Scientist: The target is a ThuA domain-containing protein from a Dehalococcoidia bacterium.

Target sequence: MTNSDIKTAVVTGNHEYDVLNFQRLFRELPGIDGYVQSLEDFATDPLGGWKRYDAVVFFNYHQDTPGTVGGELDDAVSVSLSELAASETGVVLLHHAILCYPQWDVWEDLSGIPTRGAAGSAADQTLRIDPTNTDHPITSGLASWDMIDEYYAGVEVDDNNNVLLTTDHPESMKIIGWTRDRPGGRTFCFQSGHDDQTWTNPTFRTVLERGVKWVAGQL

Starting minibinder: MKYDTYDDIEELIDNGDYLFKPIENGYIVMWVWDDDGYLVNVVIDADTKTIELAELLKNRFER

The predicted pose of the binder on its target:
Amino acid sequence: MTNSDIKTAVVTGNHEYDVLNFQRLFRELPGIDGYVQSLEDFATDPLGGWKRYDAVVFFNYHQDTPGTVGGELDDAVSVSLSELAASETGVVLLHHAILCYPQWDVWEDLSGIPTRGAAGSAADQTLRIDPTNTDHPITSGLASWDMIDEYYAGVEVDDNNNVLLTTDHPESMKIIGWTRDRPGGRTFCFQSGHDDQTWTNPTFRTVLERGVKWVAGQL
Amino acid sequence: MKYDTYDDIEELIDNGDYLFKPIENGYIVMWVWDDDGYLVNVVIDADTKTIELAELLKNRFER
């Protein structure tokens, strides 16, 4: 075997998105082999589920606490996500995934967001993104940049996060990119990534690529 | 590309030669095993059954 690309699950669900351009985004990230799949497929994968991946990117928006809905699928989701969160496998929470499962402490611990609900949002906004730590591998050497994206208002990230990216947009949450060290593994949270206007931005792509590599232990 | 139409894919589905087949926003997003054992990502318009994307991922993911 000579494939050195990072095997990456990209988990979707409960939110509409531009399927073709999202697939292309992950196909074009160097060194990353992204497998876009639904949460249902991720949780029920007969070939090992989350264990077969080096990293997992969440781009879903599921709200009901796993294990409280009922049924075999709900149980599988609860087990898979709890085991993943306790593991050494790297996790990226992309865009709306930071707001998943607002009543679930597993996701509070992953995201660093105690109250997961936005007071408002707006798409098609120009945001200036400012790196606050350019010594970190994810943001090394980056300058501030502008991109078109959707902001969330009123979302607070707790004090136990390593802040990498912020914005000064007056309506947006301040912290845009941050990392968390779990007891088992690494988490990178990146609020950006609403649609293809964001996904085609070269600095966005660099941050996402580095984020996946970093949580996978390659940076 | 070997997978030009949905009919080309249907035999693989019937034989269980796929990893995932979710429906996302009006698309069928499939990961199918080809005859050589490689994984192919196929994205199909669910209404028209038109293949919009097909990519071979040789040596990237083992069966």
């Amino acid at each position: 075997m000579t494939n050195s690309d990072i095997k990456t699950a990209v988990v979707t669900g409960n939110h509409e998105y531009d399927v073709l351009n999202f697939q292309r985004l992950f196909r074009e990230l160097p060194g990353i082999d992204g497998y876009v799949q639904s949460l249902e497929d991720f949780a029920t994968d007969p070939l090992g589920g989350w264990k077969r991946y080096d990293a997992v990117v969440f781009f879903n928006y599921h709200q009901d606490t796993p294990g409280t809905v009922g049924g075999e699928l709900d149980d599988a989701v609860s087990v898979s996500l709890s085991e993943l969160a306790a593991s050494e496998t790297g996790v990226v929470l992309l865009h709306h995934a930071i707001l998943c499962y607002p009543q679930w402490d597993v996701w509070e611990d992953l995201s660093g967001i105690p109250t997961r609900g936005a007071a408002g949002s707006a798409a098609d906004q120009t945001l200036r993104i400012d790196p606050t730590n350019t010594d970190h591998p994810i943001t090394s050497g980056l300058a501030s940049w502008d991109m078109i994206d959707e902001y969330y208002a009123g979302v607070e990230v707790d004090d136990n996060n390593n802040v990498l990216l912020t914005t000064d947009h007056p309506e947006s949450m301040k912290i845009i990119g941050w990392t968390r060290d779990r007891p088992g593994g690494r988490t990178f949270c990146f609020q950006s990534g609403h649609d293809d206007q964001t996904w085609t931005n070269p600095t966005f792509r660099t941050v996402l690529e580095r984020g996946v590599k970093w949580v996978a232990g390659q940076l | 590309m070997k997978y030009d139409t949905y009919d080309d894919i249907e035999e693989l589905i019937d034989n269980g030669d796929y990893l995932f087949k979710p429906i996302e926003n009006g698309y069928i997003v499939m990961w199918v095993w080809d005859d050589d054992g490689y994984l192919v990502n196929v994205v199909i318009d669910a209404d028209t059954k038109t293949i919009e994307l097909a990519e071979l991922l040789k040596n990237r993911f083992e069966r």

Every structure and outcome here is a prediction, and none rests on binding measurements.

The first step is Y27N+L53E. Binder Y27, in strand 2, rests on target V19 and L20, and binder L53, in strand 4, on target Q23. What happens?

Colleague: Predicted binding is weaker, so the start remains the reference. No reliable pose emerges. Small, polar asparagine probably covers that hydrophobic patch poorly, though L53E may contribute.

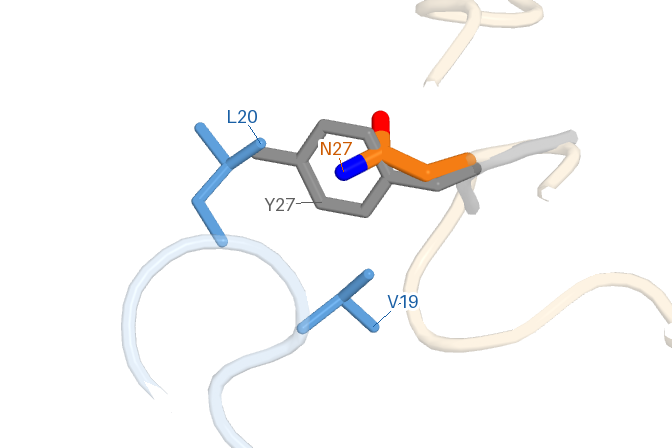
Y27N beside target V19 and L20, with the old side chain gray, the new one orange and target residues blue. In every panel, a dashed line is a polar contact in that particular model; some don't hold up in repeat predictions, and the text doesn't count them.

Scientist: What about Y27F+N59V? Binder N59, in a loop, only grazes target N3.

Colleague: Again predicted binding weakens, and the pose is uncertain. Phenylalanine keeps the ring, so the loss could come from the missing hydroxyl or from valine at 59.

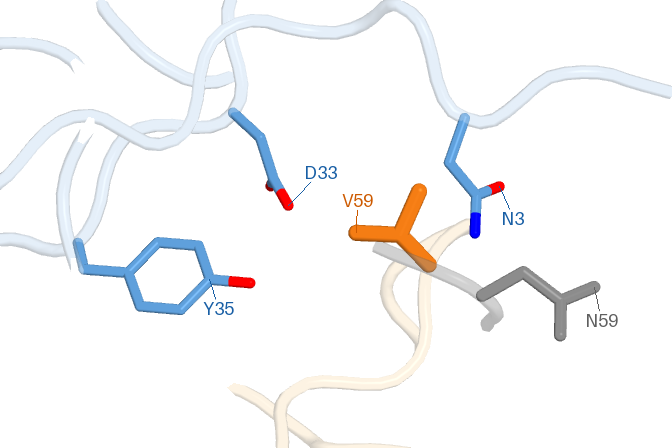
N59V with target N3, D33 and Y35.

Scientist: Next is K21H+E24D+Y27D+E55M. In binder strand 1, K21 has no lasting contact and E24 hydrogen-bonds to target T12 and Y17. Binder E55, in strand 4, forms a salt bridge with target R27.

Colleague: The result is weaker predicted binding, with no trustworthy pose. Shortening residue 24, putting charge against a hydrophobic patch and removing the salt bridge are all plausible causes.

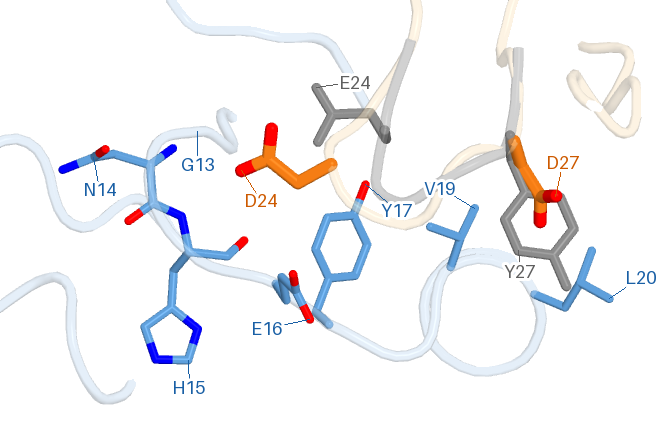
E24D and Y27D with target residues G13 through Y17, V19 and L20.

Scientist: And N59I alone, at that marginal contact with target N3?

Colleague: It weakens predicted binding and leaves the pose unresolved. The old contact doesn't explain this. Isoleucine and valine both branch near the backbone, which this loop may tolerate poorly.

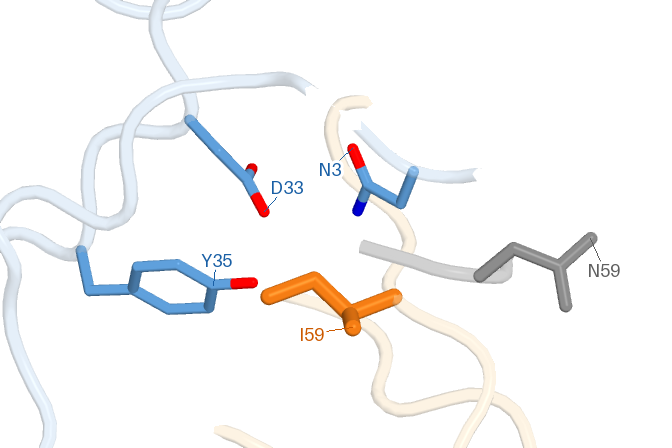
N59I with target N3, D33 and Y35.

Scientist: Take F20R+N25F+F61V. Binder F20, in strand 1, lies against target Q37, D41 and D45. In the binder's loops, N25 touches target E16 and V19 and hydrogen-bonds to Y17's backbone, while F61 meets target K7, Y35, R52 and Y53.

Colleague: Predicted binding is about the same, so the reference stands. R20 forms salt bridges with target D41 and D45, but F25 trades its hydrogen bond for packing, and V61 reaches only target Y35. Gains and losses may cancel.

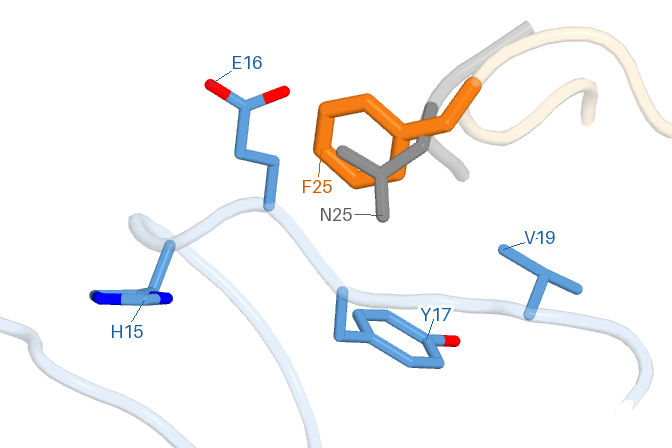
N25F with target H15, E16, Y17 and V19.

Scientist: How does V29I+E55S+F61I fare? Binder V29, in strand 2, just brushes target V19, Q23 and V36, while E55 and F61 have their original contacts.

Colleague: Predicted binding is stronger, and this becomes the reference. I29 settles against target V19, S55 touches R27 without a salt bridge, and I61 keeps only Y35. Binder K58 also gains contacts with target D33 and the backbone of L29. Better filling at 29 may outweigh the losses, but no substitution is isolated.

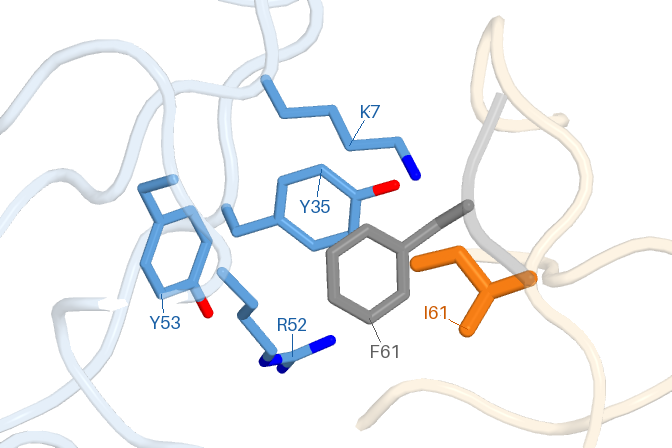
F61I with target K7, Y35, R52 and Y53.

Scientist: Then K21I? Binder K21 now lightly touches target D41.

Colleague: That gives weaker predicted binding. I21 makes no persistent target contact. Lysine's charge may help near the acidic D41, though the contacts say little.

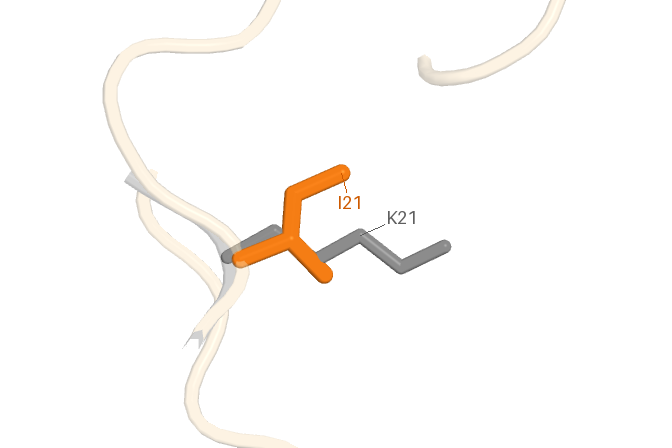
K21I, with no target residue close enough to draw.

Scientist: Consider N25S. In this reference, binder N25 sits against target E16, Y17 and V19.

Colleague: Predicted binding strengthens, and serine is carried forward. S25 hydrogen-bonds to the backbone of target Y17. Elsewhere, binder L19 reaches target P46, and binder N41 hydrogen-bonds to target Q23. A small polar side chain may let the loop seat better.

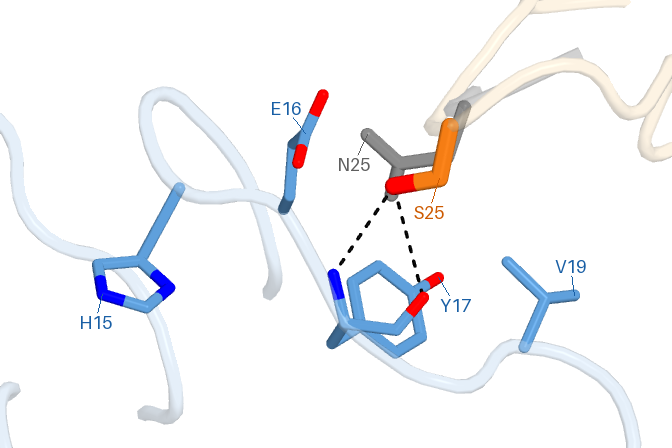
N25S with target H15, E16, Y17 and V19.

Scientist: Now P22K+I29M+S55E+R60E. Binder P22, in strand 1, contacts target S38 and D41. I29 touches target V19, S55 touches target R27, and the loop residue R60 has no regular partner.

Colleague: Predicted binding is much stronger, making this the reference. K22 forms a salt bridge with target E40, and E55 restores the one with R27. M29 lies on target V19, while E60 still has no partner. Charge pairing probably helps, as may methionine's reach, but this step cannot divide the credit.

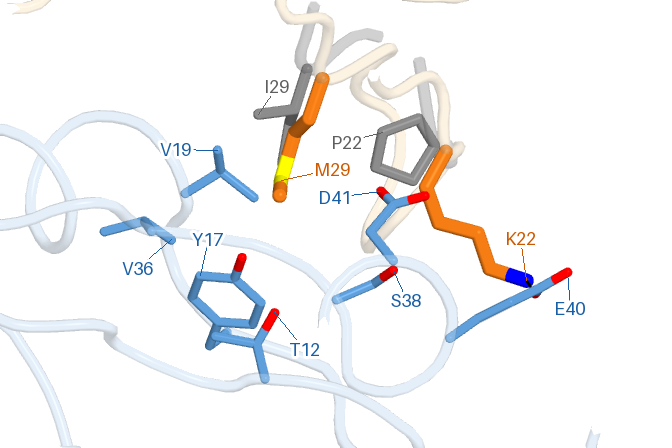
I29M and P22K with target T12, Y17, V19, V36, S38, E40 and D41.

Scientist: What of L19F+N41Q+E55G? Binder L19, in strand 1, leans on target P46 and L47. N41, in strand 3, has its hydrogen bond to target Q23, and E55 its salt bridge.

Colleague: Much weaker predicted binding follows, without a dependable pose. Glycine removes the charge pair and may loosen the strand, while the larger residues at 19 and 41 may fit badly.

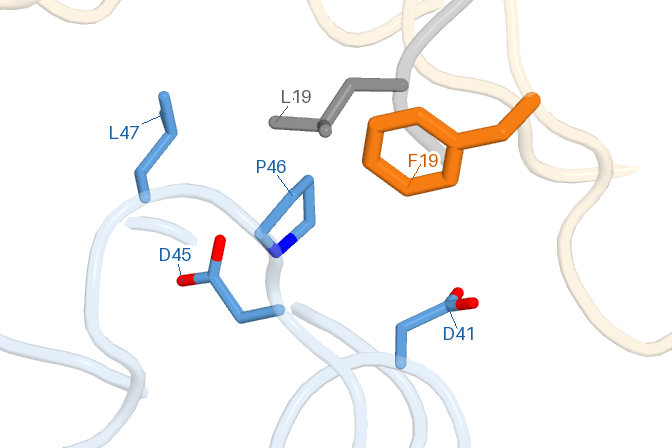
L19F with target D41, D45, P46 and L47.

Scientist: And M29V by itself, changing the binder methionine that lies on target V19?

Colleague: Predicted binding becomes much weaker. V29 only skims target V19, Q23 and V36, and binder E24 stops packing against target T12. Valine seems too short for this space, which supports a role for residue 29 in both earlier gains involving it.

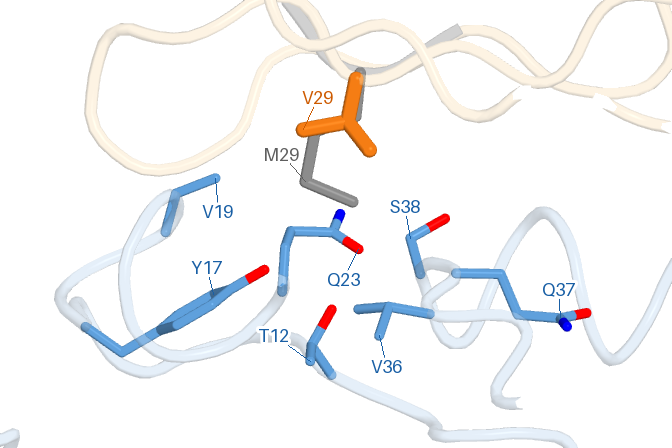
M29V with target T12, Y17, V19, Q23, V36, Q37 and S38.

Scientist: Next comes I61E+E62L, near the binder's C-terminus. I61 now touches target R52, and E62 hardly reaches target L47.

Colleague: This pair gives stronger predicted binding and joins the reference. E61 forms a salt bridge with target K7. L62 nestles among target K7, Y35, R52 and Y53, where F61 originally sat, and makes a backbone hydrogen bond to R52. The tail probably benefits from filling that site while also pairing a charge.

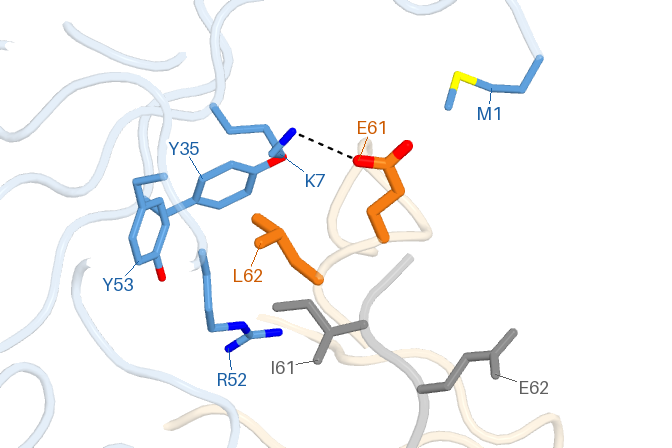
E62L and I61E with target M1, K7, Y35, R52 and Y53.

Scientist: How about Y27Q+E52Y+E61A? Binder Y27 still covers target V19 and L20, E52 in strand 4 touches target L20, and E61 pairs with target K7.

Colleague: Predicted binding is far weaker, and no pose is convincing. Losing the ring or the salt bridge could explain it, as could crowding at 52. Every variant replacing Y27 fares worse, but each also carries other substitutions.

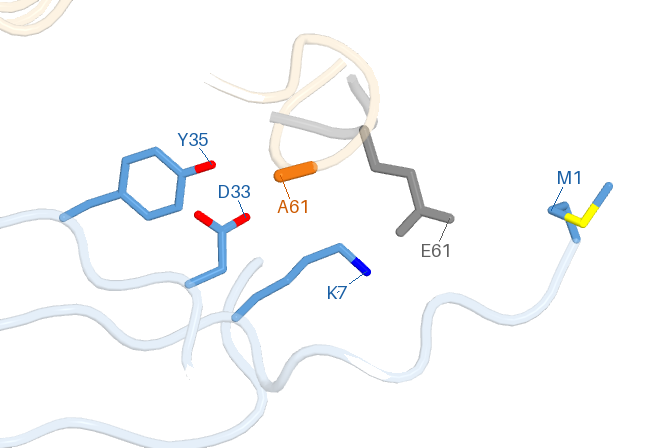
E61A with target M1, K7, D33 and Y35.

Scientist: What does K58Y do? That binder loop lysine rests against target D33.

Colleague: It makes predicted binding weaker. Y58 finds no stable contact, and binder N59 loses its backbone hydrogen bond to target Y35. A flexible, positive side chain probably suits the acidic neighbor and helps position the loop.

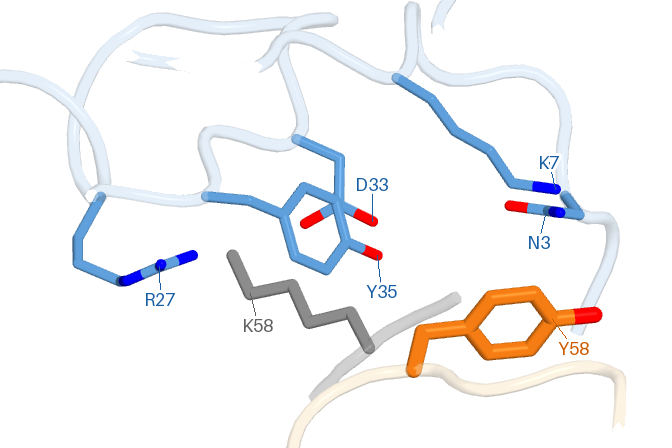
K58Y with target N3, K7, R27, D33 and Y35.

Scientist: And E24Y? Binder E24 both packs against and hydrogen-bonds to target T12 and Y17.

Colleague: Here predicted binding is much weaker. Y24 does touch target G13, H15 and Y17, and hydrogen-bonds to the backbone of N14 and H15. But the original hydrogen bonds disappear, along with binder K22's salt bridge to target E40 and binder F20's contact with target Q37. The bulky ring probably displaces strand 1.

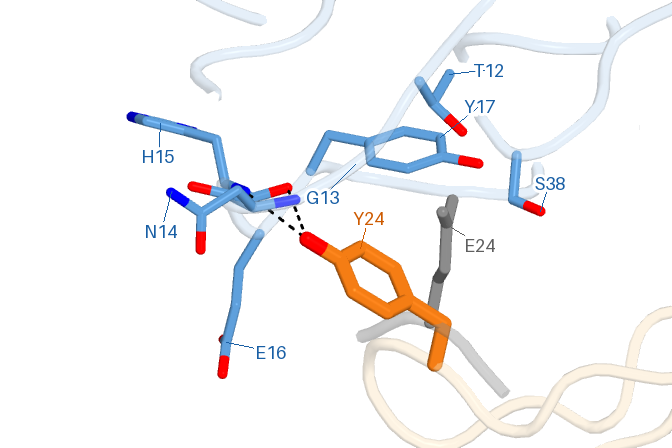
E24Y with target residues T12 through Y17 and S38.

Scientist: Which design is best overall?

Colleague: The reference reached with I61E+E62L. It differs from the start by P22K+N25S+V29M+R60E+F61E+E62L, and its predicted binding is much stronger, with a confidently modelled interface.

Final sequence: MKYDTYDDIEELIDNGDYLFKKIESGYIMMWVWDDDGYLVNVVIDADTKTIELAELLKNEELR

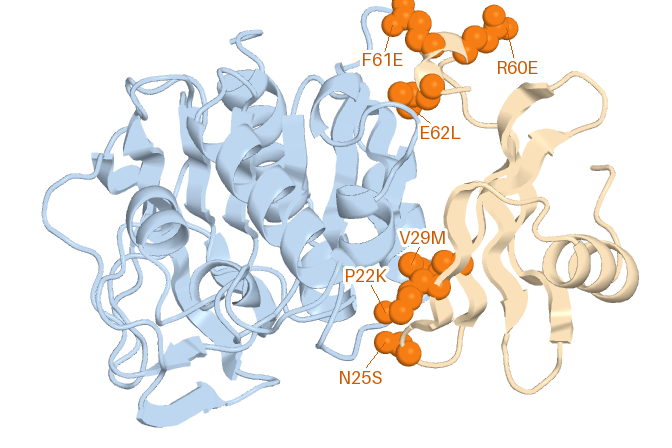
The final complex, with the target pale blue, the binder pale orange and side chains that differ from the start as orange spheres.

Scientist: What does this target want from a binder?

Colleague: The predictions favor hydrophobic cover for target V19 and L20, from binder Y27 and a long side chain such as M29. They also favor binder W31, L57 and L62 around target Y35, with L19 and F20 along the target's stretch from Q37 to L47.

Around that packing, they favor complementary charges: binder K22, E55, K58 and E61 facing target E40, R27, D33 and K7, respectively. Binder E24 and a small S25 supply hydrogen bonds around target T12 and Y17. The clearest support comes from single substitutions at 21, 24, 25, 29, 58 and 59, while the rest is inferred from combined changes or contacts alone.

The predictions argue against valine at 29, tyrosine at 24 or 58, isoleucine at 21 or 59 and, less certainly, any replacement of Y27.